The target was a LysM domain-containing protein. Its site combined strands, loops and helical residues, offering a hydrophobic patch, exposed backbone and several charged side chains to an antibody Fv.

Target sequence: MAKYSNTSPYFNTSENNISLDFLVPRTITAEPDDVTYTITRTYAYRPDLLAFDLYGTPRLWWVFAQRNPDVIEDPIYDFAPGRTIQLPKLSNLKNDLGI

Starting Fv: VH: QVQLVQSGAEVKKPGASVKVSCKGSGYTFTKYNMHWVRQAPGQRLEWIGEIIPNFDVPKYNQKFKGRVTLTVDISASTAYMELSSLRSEDTAVYYCARVLDEYNSLIWGQGTLVTVSS VL: DVVMTQSPLSLPVTPGEPASISCRSSQSLVAKDGKNFLNWYLQKPGQSPQLLIYGASNRASGVPDRFSGSGSGTDFTLKISRVEAEDVGVYYCMQGWDPPLTFGQGTKVEIK

Predicted structure:
């Protein structure tokens, strides 16, 4: 049984003795104060760098894909320059993630 | 409608600092990035940096590293650009500009003339 | 940095005649989805820049249809089908692709 950090995208995944095959991704709620941002070459393929700059930690790298499922399917490969995404505010993330 | 209203013209001596304000109205101030651009007489428009207001996260043109500070006051819907160690070459019109669309096109404030003279 | 190069730098025109301004970037400005991060501004005398064209070819709100933009990748063109007296000023292309954001030298359009 793997324990996931409360900042992991899989924190809500049930811990059971059978399997970890069914990962449960956390929901990131769309909010009116989300920032509209077009990914530049500075952050190309580096959601960890953007998470560090925005939130003070690279551990939240996954939130951009979860908030923007229509744009970012693969959290790294689709984090490409020219993609326009919504950036969740840290306080709203804390509410969604219980942190 | 979106408006960006900047503080008035400034005259400074070499070595001083200047802080230009840019008040945004007609939109949710925290929703879009704020850029700063300057135009010296006879020179190209020159990007100074940007700040994401909701995160208070600045990025700077390397040319200005160590001399410029971008900040925001969200409660006042106001962005600030502070430039230190002024030289005569810093004489320019300074603009704030808000990102308008997904192409990173800009809508501009009226500009603030900063004159650096001895 | 992406270098933006405009041509011509000075463009005296007769009213009612067409005008054309070229902009070239040192790097491609087209994203995978086909969007071009090239924008055009007009700075009228004594004013701040005003957006004319975004995404290479889309007219901004309130811009007359005599203005059109074209091009993709590294080569872009702004055309004015019939120049009017109110069109005088300096035209700039800008790339919104790769920070630092960079501008062309400007093309001064004036009535001769």
């Amino acid at each position: 049984m793997a324990k996931y950090s409360n900042t992991s995208p899989y924190f809500n995944t049930s811990e059971n003795n059978i399997s970890l095959d069914f990962l449960v991704p956390r929901t990131i709620t769309a909010e009116p104060d989300d920032v509209t941002y077009t990914i530049t070459r500075t952050y190309a393929y580096r959601p960890d760098l953007l998470a560090f700059d925005l939130y003070g930690t690279p551990r939240l790298w996954w939130v951009f894909a979860q908030r923007n499922p229509d744009v970012i399917e693969d959290p790294i490969y689709d984090f490409a320059p020219g993609r326009t995404i919504q950036l969740p505010k840290l306080s709203n993330l804390k509410n969604d993630l219980g942190i | 409608q979106v408006q960006l209203v900047q503080s008035g013209a400034e005259v400074k001596k070499p070595g001083a600092s200047v802080k230009v304000s840019c008040k945004g109205s007609g939109y949710t101030f925290t929703k879009y990035n704020m850029h700063w651009v300057r135009q010296a007489p006879g020179q190209r428009l020159e990007w100074i940096g940007e700040i994401i207001p909701n995160f208070d996260v600045p990025k700077y043109n390397q040319k200005f590293k160590g001399r410029v500070t971008l900040t925001v006051d969200i409660s006042a819907s106001t962005a600030y650009m502070e430039l230190s160690s002024l030289r005569s070459e810093d004489t320019a019109v300074y603009y704030c500009a808000r990102v308008l669309d997904e192409y990173n096109s800009l809508i501009w404030g009226q500009g603030t003339l900063v004159t650096v003279s001895s | 940095d992406v270098v933006m190069t405009q041509s011509p730098l000075s463009l005296p025109v007769t009213p009612g005649e067409p005008a054309s301004i070229s902009c070239r970037s040192s790097q491609s400005l087209v994203a995978k989805d086909g969007k071009n991060f090239l924008n055009w501004y007009l700075q009228k005398p004594g004013q701040s820049p005003q957006l004319l064209i975004y995404g290479a070819s889309n007219r901004a709100s309130g811009v007359p249809d005599r203005f059109s933009g074209s091009g993709s990748g590294t080569d872009f063109t702004l055309k004015i089908s019939r120049v009017e007296a109110e069109d005088v000023g300096v035209y700039y292309c800008m790339q919104g692709w790769d920070p630092p954001l960079t501008f062309g030298q400007g093309t001064k359009v004036e009535i001769k």

All structures and binding outcomes described here were computed, not measured. Numbering is sequential along each chain; antibody residues are marked heavy or light, and all others belong to the target.

## Heavy 52 and 55

The first mutant had leucine in place of heavy Ile52, which packed against Val35 and Tyr37, and tyrosine in place of heavy Phe55, which lay among Val35, Leu54, Tyr55, Leu87, Pro88 and Lys89. Predicted binding was greatly reduced, and the starting Fv remained the current lead. No reliable complex emerged; the patch may have tolerated the altered branching or added hydroxyl poorly.

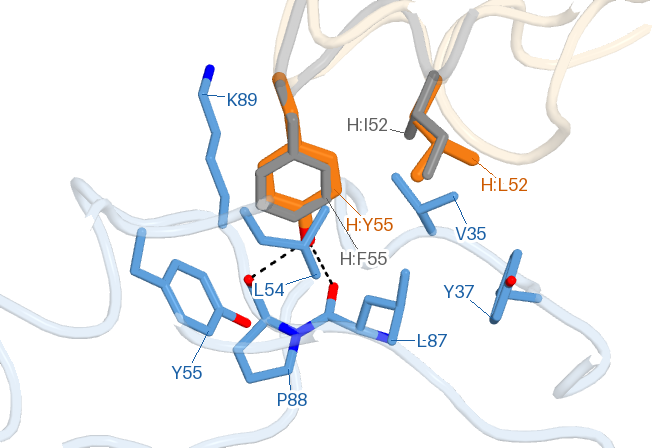
Heavy Leu52 and Tyr55 near target Val35, Tyr37 and Leu54, with old side chains gray, new ones orange and target residues blue. In every panel, a dashed line is a polar contact in that particular model; some don't hold up in repeat predictions, and the text doesn't count them.

## Heavy 30 and 52

Asparagine in place of heavy Thr30, which grazed Val35, accompanied proline in place of heavy Ile52. This was a far poorer predicted binder, with an uncertain placement. Proline may have distorted the loop, though neither change was tested alone.

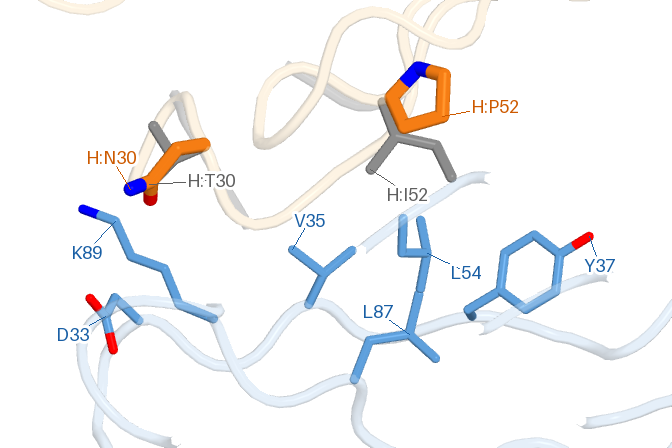
Heavy Asn30 and Pro52, overlaid on the earlier pose near target Val35 and Tyr37.

## Heavy 59

Leucine was tried in place of heavy Lys59, which hydrogen-bonded to Tyr43 and formed a salt bridge with Asp53. Predicted binding was essentially unchanged, and lysine stayed. Leucine only brushed Thr42, suggesting that the lost polar bonds had barely repaid the cost of shedding water.

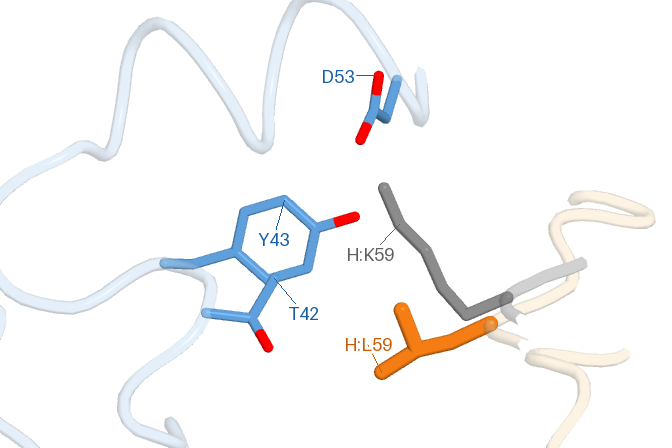
Heavy Leu59 with target Thr42, Tyr43 and Asp53.

## Heavy 33 and light 98

This mutant carried isoleucine in place of heavy Asn33, which lightly touched Val35 and Tyr37, and glycine in place of light Asp98, which rested against Arg41. The pair was predicted to diminish binding. Without a dependable structure, crowding by isoleucine and loop loosening by glycine both remained possible.

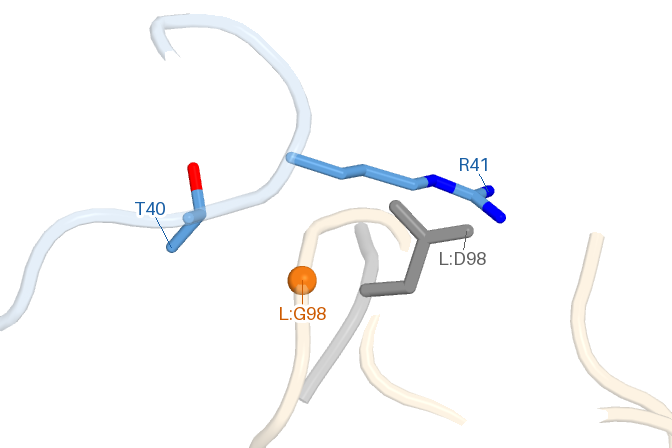
Light Gly98 with target Thr40 and Arg41.

## Light 32 and 101

Arginine went in place of light Lys32, which skimmed Tyr45, Tyr77 and Arg83, and tyrosine in place of light Leu101, which had no lasting target contact. Predicted binding was greatly improved, and this mutant became the current lead.

The arginine formed a salt bridge with Asp78, packed against Tyr77, and hydrogen-bonded to Tyr45 and the Tyr77 backbone. The new tyrosine just reached Thr40, while heavy Val57 lost its packing on Asp53 and Leu54. Arginine's broad guanidinium group can engage several partners at once, which plausibly outweighed the like charge of nearby Arg83, but the two changes were not separated.

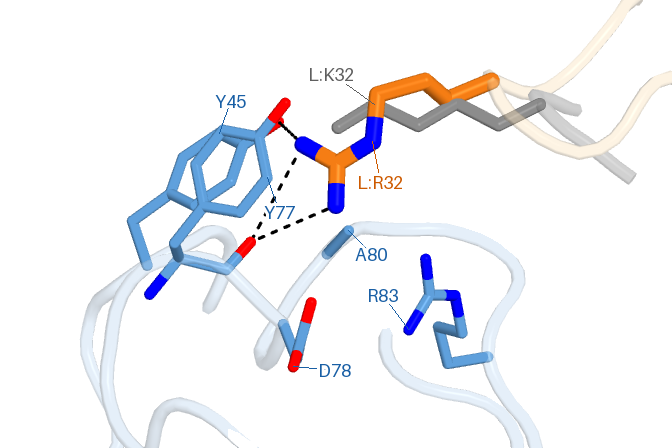
Light Arg32 with target Tyr45, Tyr77, Asp78 and Arg83.

## Heavy 102 and light 97

Isoleucine stood in place of heavy Glu102, which touched Thr84 and hydrogen-bonded through its backbone to Thr38, and leucine in place of light Trp97, which lay against Arg41 and Pro81. With predicted binding about unchanged, neither was kept. Those contacts survived, and the backbones of light Leu97 and light Ser28 gained hydrogen bonds to Arg41. Neither original side chain appeared essential.

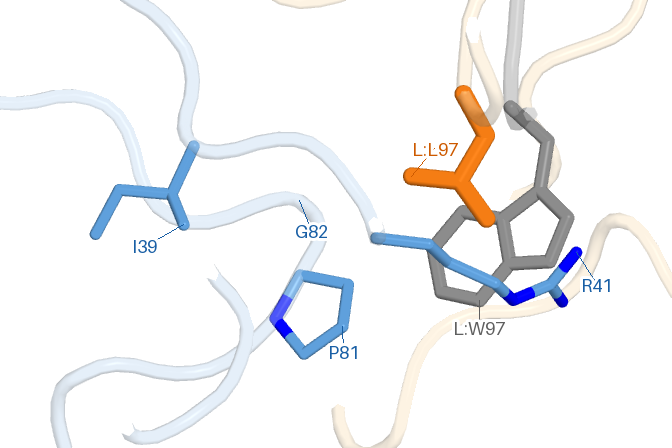
Light Leu97 with target Arg41 and Pro81.

## Tryptophan at heavy 33

Tryptophan was placed alone at heavy 33, in place of the asparagine bordering Val35 and Tyr37. It was predicted to diminish binding sharply. The Fv could not be positioned confidently, perhaps because the large ring found no room.

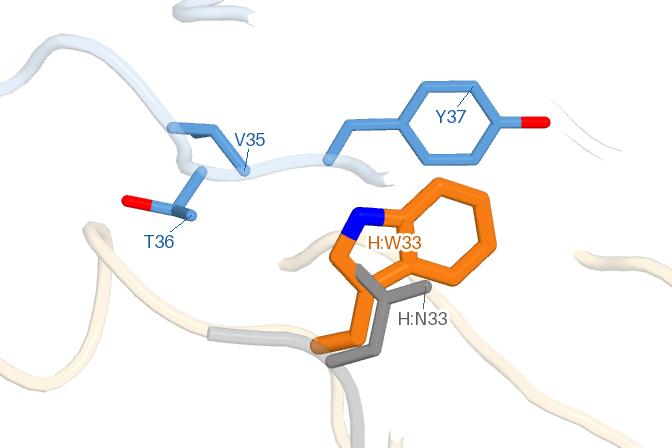
Heavy Trp33 with target Val35, Thr36 and Tyr37.

## Light 101

Lysine in place of light Tyr101, which grazed Thr40, gave a much poorer predicted binder. Lysine found no stable target partner, and heavy Glu102 lost its backbone bond to Thr38. Since both leucine and tyrosine had been accommodated, a charge here may have disturbed the packing that supported the loops.

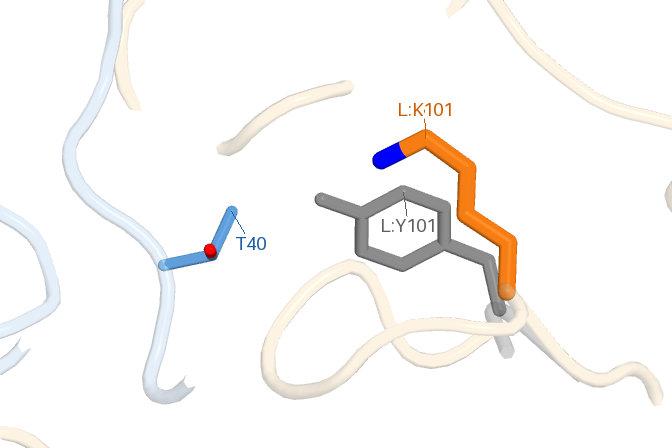
Light Lys101 with target Thr40.

## Heavy 30 and light 98

Isoleucine in place of heavy Thr30, at the edge of Val35, was paired with asparagine in place of light Asp98, which in the current lead formed a salt bridge with Arg41. Predicted binding was severely reduced, and no trustworthy pose resulted. Loss of the charge pair was a plausible cause, although isoleucine could have contributed.

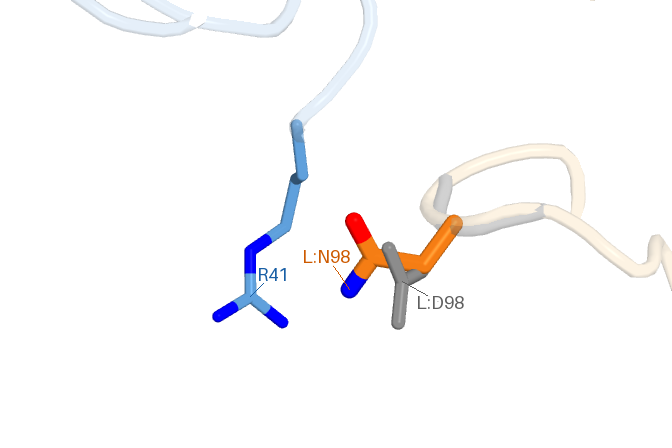
Light Asn98, overlaid on the earlier pose beside target Arg41.

## Heavy 100 and 101

Next came aspartate in place of heavy Leu100 and asparagine in place of heavy Asp101, neither of which had consistently touched the target. The changes were predicted to boost binding, and both entered the current lead. The new residues also lacked steady target contacts, leaving the gain unexplained.

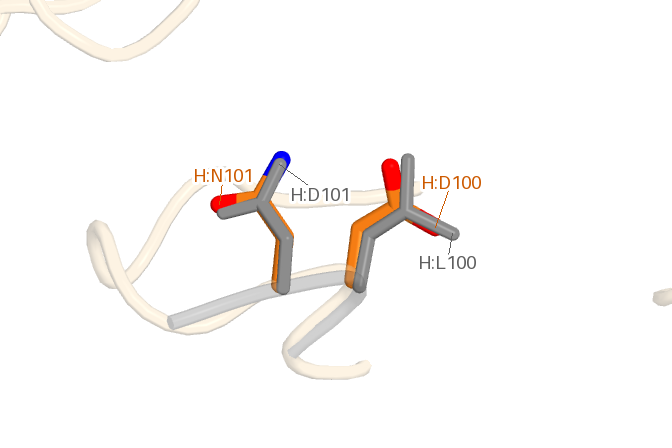
Heavy Asp100 and Asn101, with no target residue near enough to draw.

## Heavy 31 and 52

Valine went in place of heavy Lys31, which hydrogen-bonded to Gln86 and the backbones of Asp34 and Thr36, and tyrosine in place of heavy Ile52, beside Val35 and Tyr37. A far poorer predicted binder resulted. Its contacts could not be assigned, but lost hydrogen bonds or excess bulk might have been responsible.

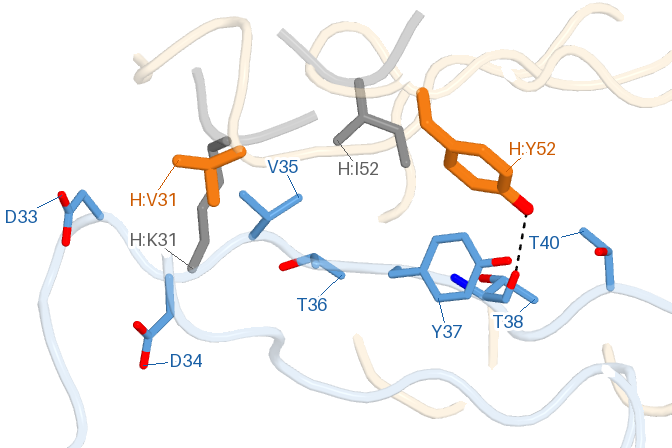
Heavy Val31 and Tyr52 with target Asp34, Val35, Thr36 and Tyr37.

## Heavy 104 and light 98

This mutant combined tyrosine in place of heavy Asn104, which brushed Thr38, with histidine in place of light Asp98, the partner of Arg41. Predicted binding was greatly reduced. The geometry was unresolved, so a missing salt bridge could not be distinguished from crowding by tyrosine.

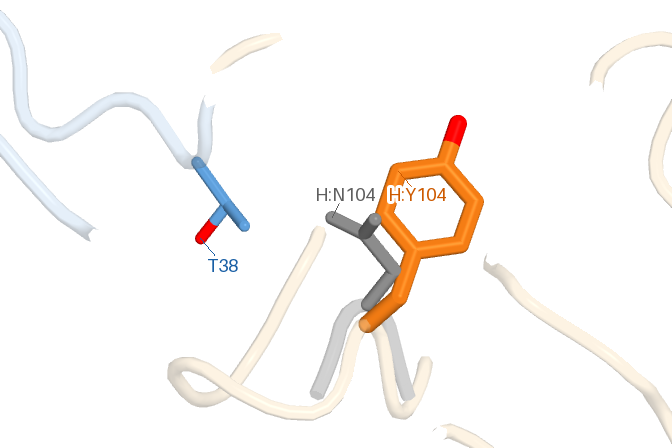
Heavy Tyr104, overlaid on the earlier pose near target Thr38.

## Heavy 52

Alanine in place of heavy Ile52 shortened the side chain lying against Val35 and Tyr37. This change alone was predicted to diminish binding greatly, and it left no convincing pose. Together with the leucine, proline and tyrosine mutants, it suggested a need for isoleucine's particular size and shape.

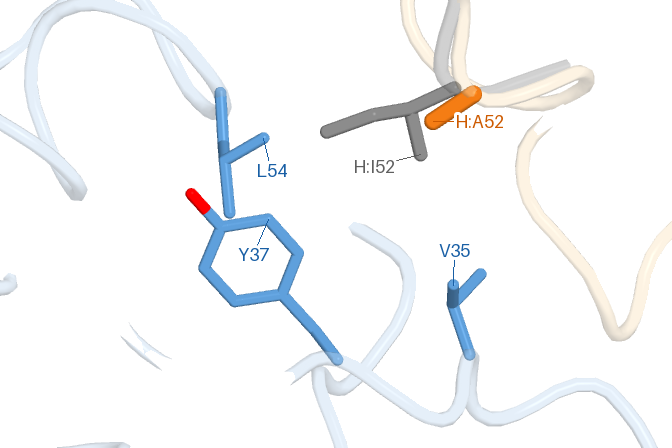
Heavy Ala52, overlaid on the earlier pose near target Val35, Tyr37 and Leu54.

## Heavy 54

Alanine was tried in place of heavy Asn54, which packed against Val35 and hydrogen-bonded to the Asp33 backbone. Predicted binding was improved, and the change joined the current lead.

Alanine scarcely touched Val35, but heavy Val57 now packed on Asp53 and heavy Lys59 on Tyr43. Meanwhile heavy Ile52 lost its packing on Val35, heavy Phe55 that on Pro88, and heavy Glu102 its bond to Thr38. The smaller residue may have let the loop settle more favorably.

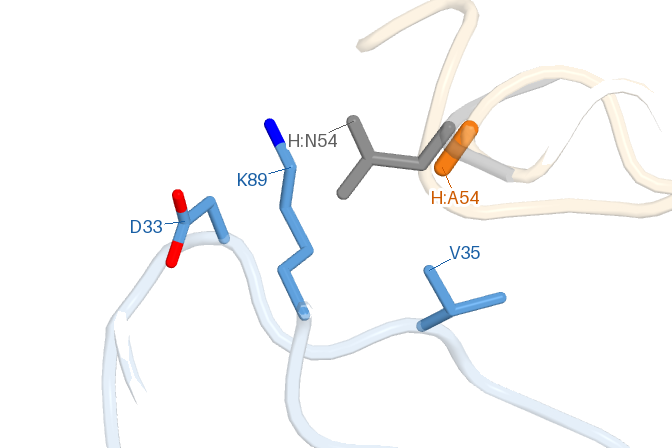
Heavy Ala54 with target Asp33, Val35 and Lys89.

## Aspartate at heavy 33

Aspartate in place of heavy Asn33, now grazing only Tyr37, added a charge with little alteration in shape. The mutant was a much poorer predicted binder and was not kept. No reliable arrangement was found; the charge may have been costly to bury.

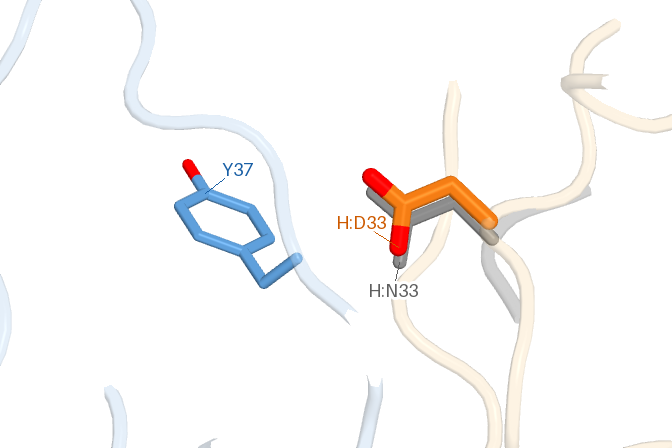
Heavy Asp33 with target Tyr37.

## What the predictions favored

The best design, a far better predicted binder than the start, carried light Arg32 and Tyr101 with heavy Ala54, Asp100 and Asn101. In its confidently modelled interface, heavy Asn101 packed on Thr36 and hydrogen-bonded to Thr38, and light Gln27 hydrogen-bonded to Arg41.

Final Fv: VH: QVQLVQSGAEVKKPGASVKVSCKGSGYTFTKYNMHWVRQAPGQRLEWIGEIIPAFDVPKYNQKFKGRVTLTVDISASTAYMELSSLRSEDTAVYYCARVDNEYNSLIWGQGTLVTVSS VL: DVVMTQSPLSLPVTPGEPASISCRSSQSLVARDGKNFLNWYLQKPGQSPQLLIYGASNRASGVPDRFSGSGSGTDFTLKISRVEAEDVGVYYCMQGWDPPYTFGQGTKVEIK

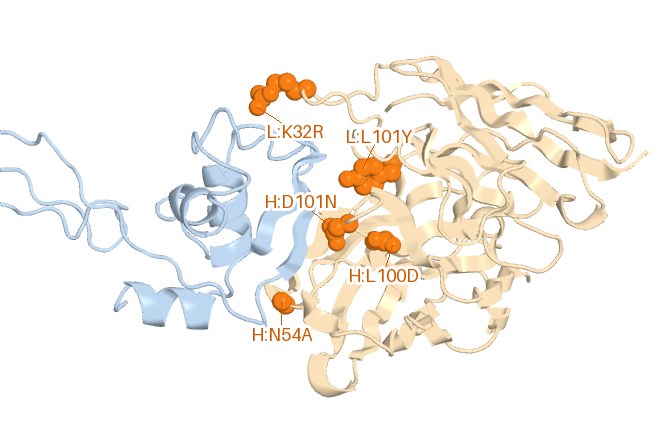
The final complex, with the target pale blue, the binder pale orange and changed side chains as orange spheres.

On the heavy chain, the predictions favored hydrophobic Ile52 and Phe55 against the target's patch around Tyr37, Val35 and Leu54, with a small residue at heavy 54 and a compact, neutral one at heavy 33. Heavy Lys31 held the target's backbone. On the light chain, they favored arginine at 32 facing target Asp78, aspartate at 98 facing target Arg41, and a bulky, uncharged residue at 101. The evidence for heavy 31, 55, 100 and 101 and for light 32 and 98 came only from paired changes.

Heavy 59, heavy 102 and light 97 accepted aliphatic replacements without predicted gain. The clearest things to avoid were trimming heavy Ile52, a large ring or negative charge at heavy 33, and a positive charge at light 101.